The target is a thioredoxin-dependent peroxiredoxin from Maricaulaceae.

Target sequence: MFRTLLATAAAALVSTAALADLEPGEVAPDFTVEGYQAGEPVSFTLSEALAEGPVVVFFFPAAFTDGCETQAASFAESIGEFEALGARVVGITGGNTDRLSDFSTQHCASAFPVFAIADGMMSEYEVRMLARPGWTDRTTYVIDQSSHVVMTHNALSPYEHVDLSLEALRSISAAE

Starting minibinder sequence: QKKRKRRLYKEFNKRLDRDFERKYFEHRARARARGGDEDDEDTFDKLYKQHQRKEDKHYDEYKKQ

All structures and binding effects described here are computed predictions, not measurements.

## Candidate 1: Y48→D

Y48→D, in the binder's second helix, is predicted to impair binding. The tyrosine hydrogen-bonds to target R138, whereas the shorter aspartate bonds to the backbone of target G67. Binder Y24 gains contact with target R132, but this apparently does not make up for losing the ring and its reach. The starting sequence remains the working design.

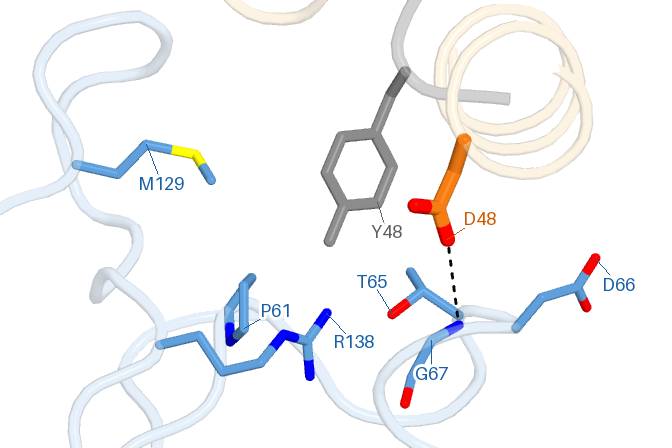
Y48→D near target D66, G67 and R138, with the old side chain gray, the new one orange and target residues blue. Only one of the repeated predictions is pictured each time, with dashes for its possible hydrogen bonds; the text follows the consensus of the predictions, so the two can differ.

## Candidate 2: R6→G/Y48→H

With R6→G/Y48→H, the binder is far less likely to bind, by the model. No reliable complex emerges, so the new contacts are unknown. Glycine in the first helix removes the salt bridges from R6 to target E160 and E167 and may loosen the helix, while histidine may be too short to reach target R138. The two effects cannot be separated, and neither mutation is kept.

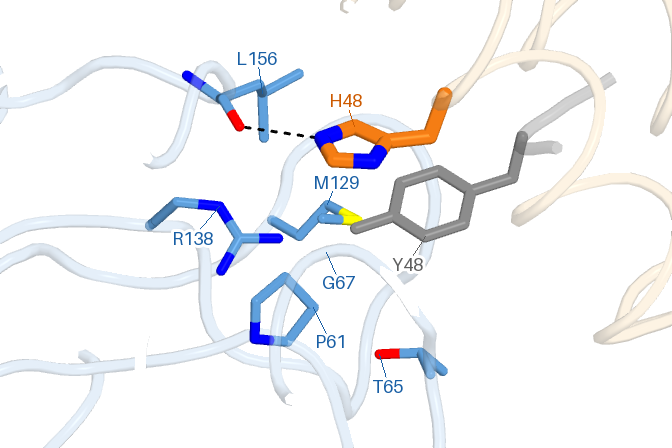
Y48→H near target P61, M129, R138 and L156.

## Candidate 3: Y48→W

Y48→W is predicted to boost binding. The hydrogen bond to target R138 gives way to contacts with target P61, M129 and L156, which suggests that the larger ring suits this nonpolar patch. The gain comes even though binder E55 loses its hydrogen bond to the backbone of target S157. W48 enters the working design.

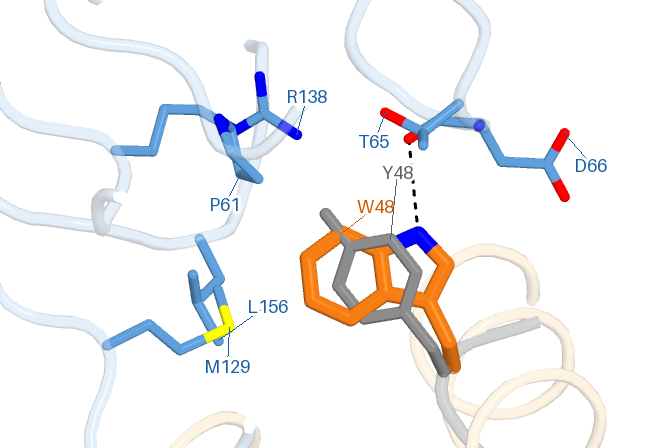
Y48→W among target P61, M129, R138 and L156.

## Candidate 4: Q52→M/E55→Q

Q52→M/E55→Q, both in the second helix, is predicted to improve binding. Methionine keeps the glutamine's contact with target D66 and also reaches target L156, a natural partner for a flexible, nonpolar side chain. Q55 rests against target S157 as the glutamate did, but brings no negative charge toward the nearby acidic residues. Elsewhere, binder K14 gains hydrogen bonds to target N154, and binder E41 settles against target R132. Either mutation could be responsible, and both are carried forward.

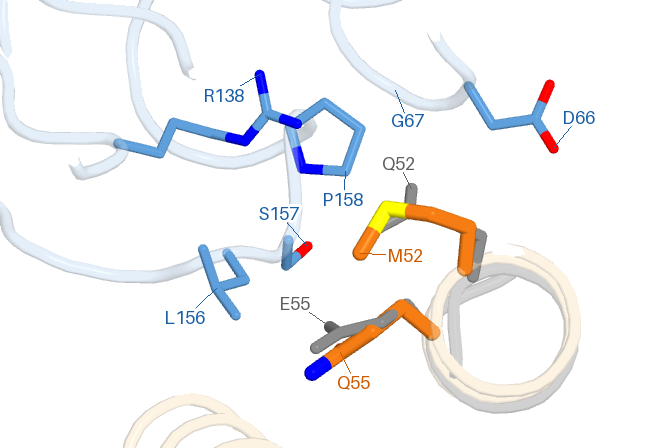
Q52→M/E55→Q beside target D66, L156 and S157.

## Candidate 5: N13→S/W48→Y

N13→S/W48→Y leaves predicted binding about the same. In the first helix, serine gives up the asparagine's hydrogen bond to target E160 and only grazes target S157, which gains a hydrogen bond from binder Y9.

In the working design, W48 now also contacts target W135 and bonds to the backbone of target D66. Tyrosine keeps these interactions and the L156 contact, and trades target P61 and M129 for the bond to R138. Either ring thus seems workable in this background. The working design is unchanged.

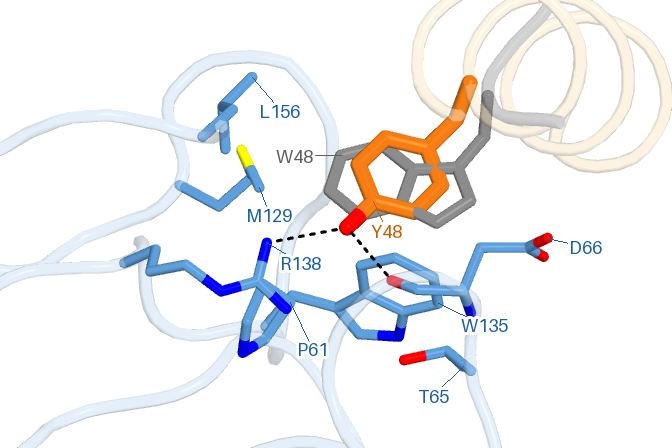
W48→Y among target P61, D66, M129, W135, R138 and L156.

## Candidate 6: D17→M

D17→M is predicted to diminish binding sharply, and the model cannot place the binder reliably. From the first helix, D17 lies against target L156 and hydrogen-bonds to its backbone. Methionine could offer nonpolar contact but is a poor hydrogen-bond partner, so the polar interaction is probably what matters. D17 stays.

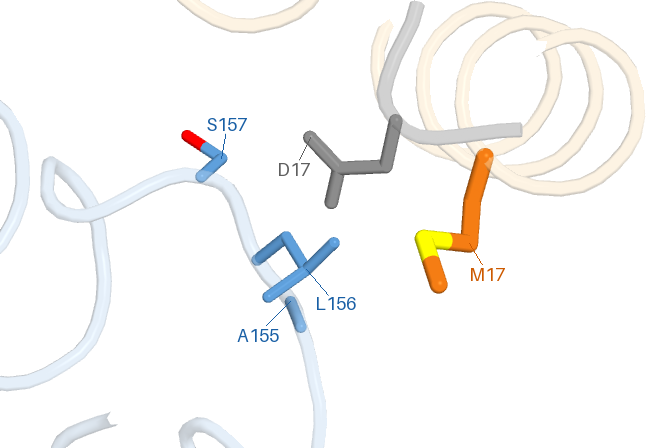
D17→M beside target A155, L156 and S157.

## Candidate 7: R6→W/D17→L/E41→Q

R6→W/D17→L/E41→Q makes the design much less likely to bind, by the model. There is no dependable complex to inspect. The mutations remove the charges behind the salt bridges from binder R6 to target E167 and from binder E41 to target R132, and leucine cannot bond to the target L156 backbone. Given candidate 6, losing D17 could be enough, although it is not isolated here. None is kept.

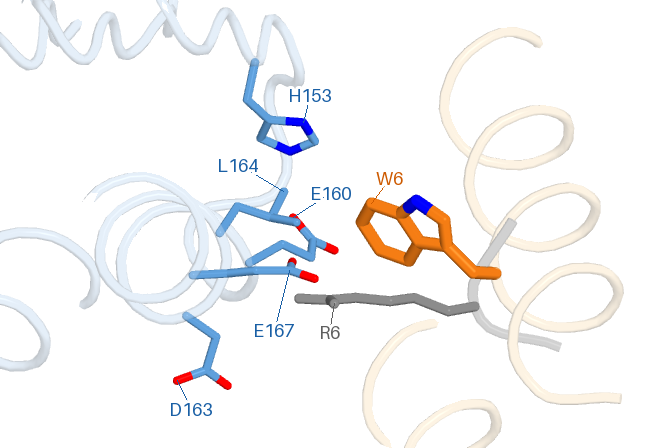
R6→W near target E160, L164 and E167.

## Candidate 8: D19→E

D19→E has no appreciable effect on predicted binding. Neither side chain at this first-helix position makes lasting contact with the target, and the charge is conserved, so the interface has little reason to respond. The working design keeps D19.

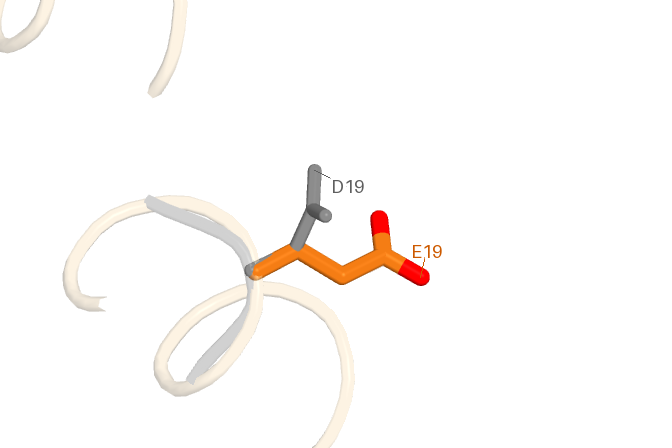
D19→E, with no target residue close enough to be drawn.

## Candidate 9: D17→N

D17→N is predicted to impair binding severely. Asparagine is nearly the same size as aspartate and still lies against target L156, but the backbone hydrogen bond disappears. Binder K14 also loses its bonds to target N154 and binder E41 its close fit against target R132, while binder Y9 gains a bond to target S157.

Together with the methionine and leucine variants, this suggests that shape alone is insufficient. The position appears to need the charged carboxylate, a stronger hydrogen-bond acceptor than an amide. D17 is retained.

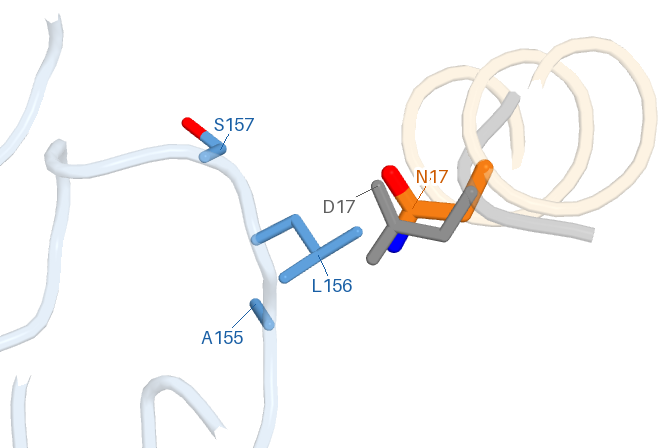
D17→N beside target A155, L156 and S157.

## Candidate 10: R6→L

Predicted binding is essentially unchanged by R6→L. Arginine contacts target L164 and forms a salt bridge with target E167, whereas leucine only brushes L164. The salt bridge therefore seems dispensable, perhaps because it is exposed to water. Its loss alone is unlikely to explain candidates 2 and 7. The mutation is not adopted.

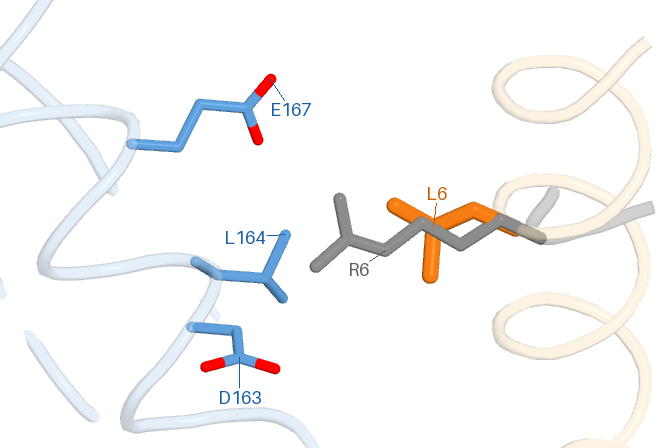
R6→L near target D163, L164 and E167.

## Candidate 11: R6→L/Q55→T/Y59→W

With R6→L/Q55→T/Y59→W, the binder is about as likely to bind as the working design, by the model. L6 again makes only slight contact with target L164. Late in the second helix, threonine takes over the contact with target S157, and tryptophan replaces tyrosine against target Y159. Binder Y9 gains a hydrogen bond to target S157, while binder E41 fits less closely against target R132. Positions 55 and 59 keep their partners, which may explain the tolerance. Nothing is carried forward.

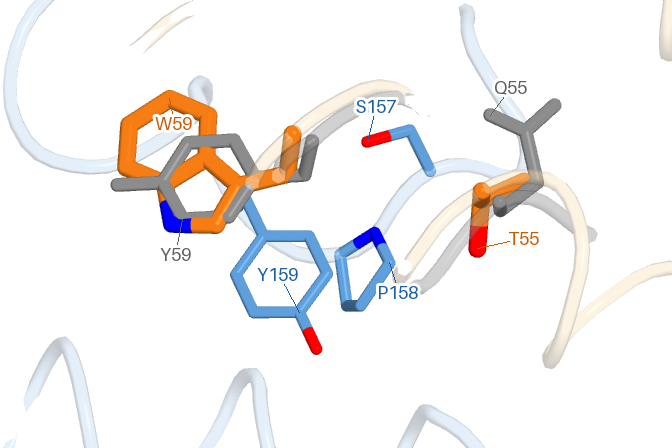
Q55→T/Y59→W beside target S157, P158 and Y159.

## Candidate 12: K14→E/E41→K/D56→G

K14→E/E41→K/D56→G is predicted to diminish binding. Glutamate at position 14 loses the lysine's hydrogen bonds to the side chain and backbone of target N154. Lysine at position 41 breaks the salt bridge with target R132 and sets like charges near each other. Glycine at position 56 gives up the hydrogen bond and most of the contact with target Y159. Binder R6 also slips off target L164. Any of these losses could contribute, and the mutations are discarded.

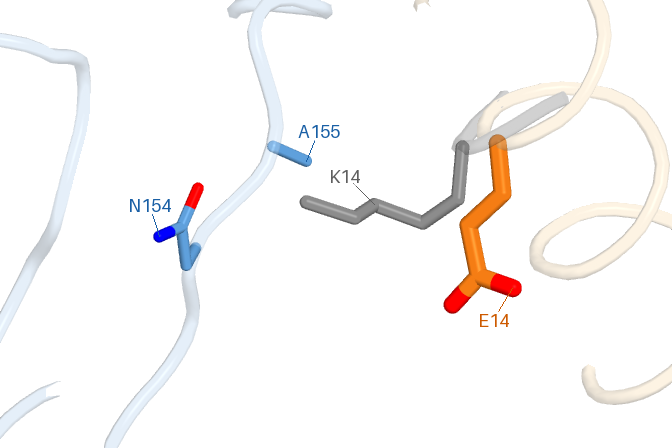
K14→E near target N154 and A155.

## Candidate 13: W48→Y/Q50→E

W48→Y/Q50→E makes little difference to predicted binding. As in candidate 5, tyrosine contacts target D66, W135 and L156 and hydrogen-bonds to R138 and the D66 backbone, while binder Y9 bonds to target S157. Position 50 does not engage the target with either side chain. The result again suggests that tryptophan's earlier advantage depends on the surrounding sequence. The working design keeps W48 and Q50.

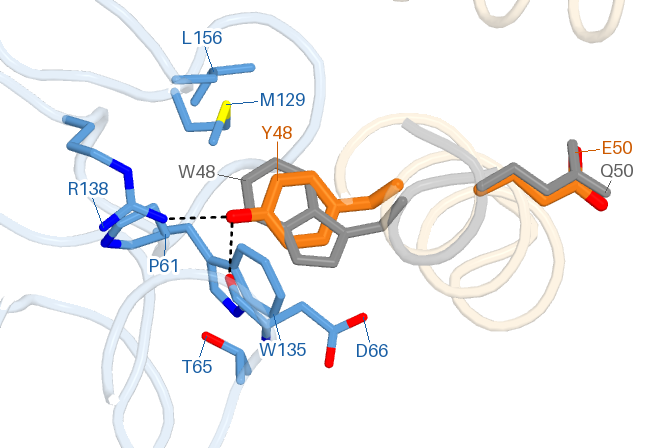
W48→Y/Q50→E, with target D66, W135, R138 and L156 among the residues drawn.

## Candidate 14: W48→I/Q55→L/Y59→I

W48→I/Q55→L/Y59→I is predicted to impair binding greatly. Isoleucine at position 48 retains only a glancing contact with target L156, losing P61, M129, W135 and the bond to the D66 backbone. Binder L55 and I59 still meet target S157 and Y159, respectively.

The binder also shifts. Its Y24, R28 and F44 gain interactions with target R132, A131 and M129, respectively, while its R6 and K14 lose their hold on target L164 and N154. Losing the large ring at position 48 is the likeliest cause, though the other mutations may contribute. None is kept.

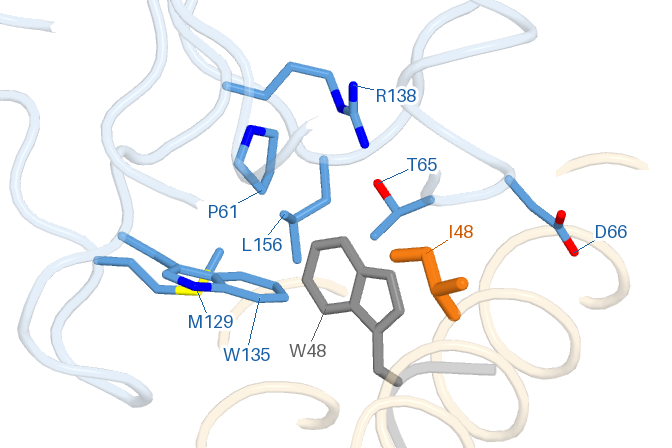
W48→I among target P61, D66, M129, W135 and L156.

## Candidate 15: Y24→V/E38→P/K49→R

By the model, Y24→V/E38→P/K49→R makes the design more likely to bind. In the first helix, valine preserves the tyrosine's contact with target A131. Binder F20 gains contact with the same residue, and binder R28 hydrogen-bonds to its backbone, so the smaller side chain may let the helix sit closer.

Position 38 stays clear of the target, though proline could stiffen the loop between the helices. In the second helix, R49 loses the lysine's salt bridge with target D66, and binder E41 again fits less closely against target R132. The contacts do not establish which mutation brings the gain. All three join the working design.

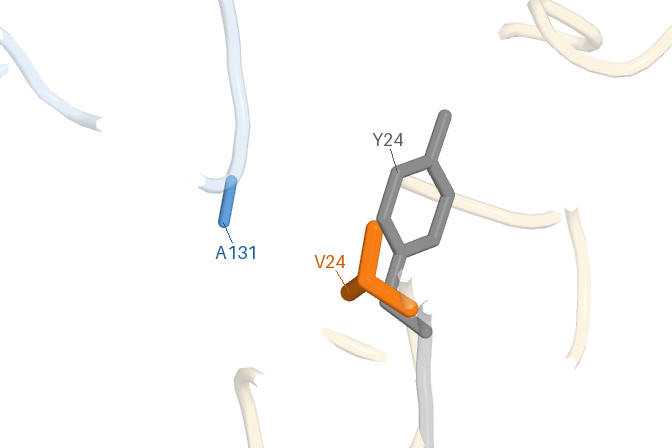
Y24→V beside target A131.

## Candidate 16: F44→Q

F44→Q neither boosts nor diminishes predicted binding noticeably. From the second helix, phenylalanine contacts target A131, R132 and W135, whereas glutamine meets only R132. Binder E41 also loses its salt bridge with target R132, while binder R49 gains contact with target D66. The contacts do not explain why these losses cost so little. F44 is retained.

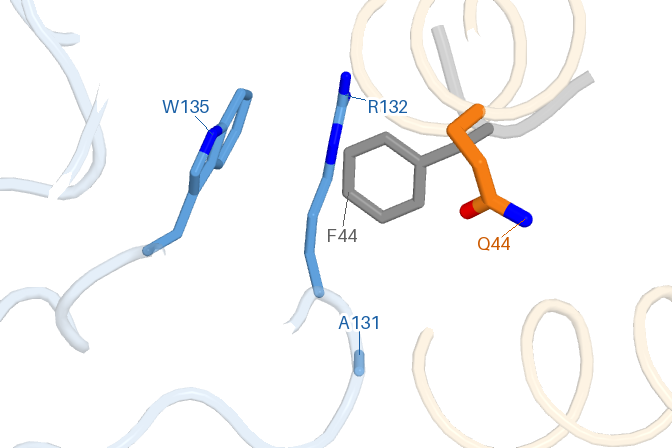
F44→Q near target A131, R132 and W135.

## Final design and what the target favors

The best design overall is candidate 15, which carries Y24→V/E38→P/Y48→W/K49→R/Q52→M/E55→Q. It is far more likely to bind than the starting design, by the model, and its interface is predicted with confidence.

Final sequence: QKKRKRRLYKEFNKRLDRDFERKVFEHRARARARGGDPDDEDTFDKLWRQHMRKQDKHYDEYKKQ

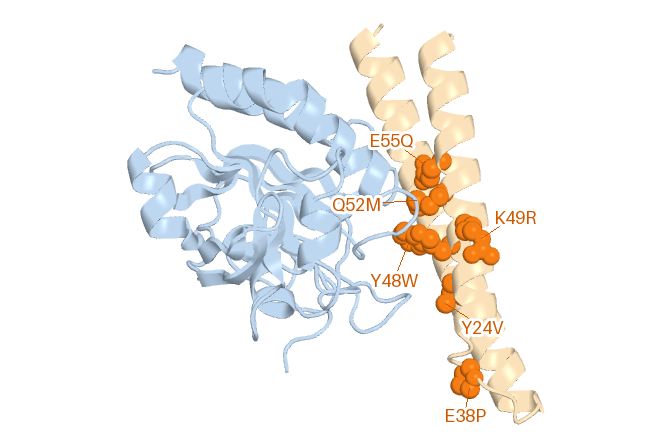
The final complex, with the target pale blue, the binder pale orange and side chains that differ from the start shown as orange spheres.

The predictions favor a binder built around target L156. The clearest requirement is aspartate at binder position 17, bonded to the L156 backbone, with binder F20, W48, H51 and M52 gathered around the same leucine. Position 48 favors a large aromatic side chain. Tryptophan reaches target P61, M129 and W135 and bonds to the D66 backbone, and tyrosine does comparably in the later backgrounds. Methionine at 52 and glutamine at 55 are favored as a pair.

The favored design also covers target A131 with the nonpolar binder residues F20, V24 and F25 and bonds to its backbone through R28. Binder K14, E41 and D56 supply polar links to target N154, R132 and Y159, respectively, though their individual value is unresolved. Binder Y59 also rests against Y159. There is latitude at binder positions 6, 19 and 44, and apparently at 13, 50, 55 and 59.

The predictions argue against replacing D17, even with asparagine, and against aspartate at position 48. Histidine or isoleucine at 48 also appears only in much poorer candidates, though alongside other mutations. Reversing the charges at 14 and 41 while removing the side chain at 56 is likewise disfavored.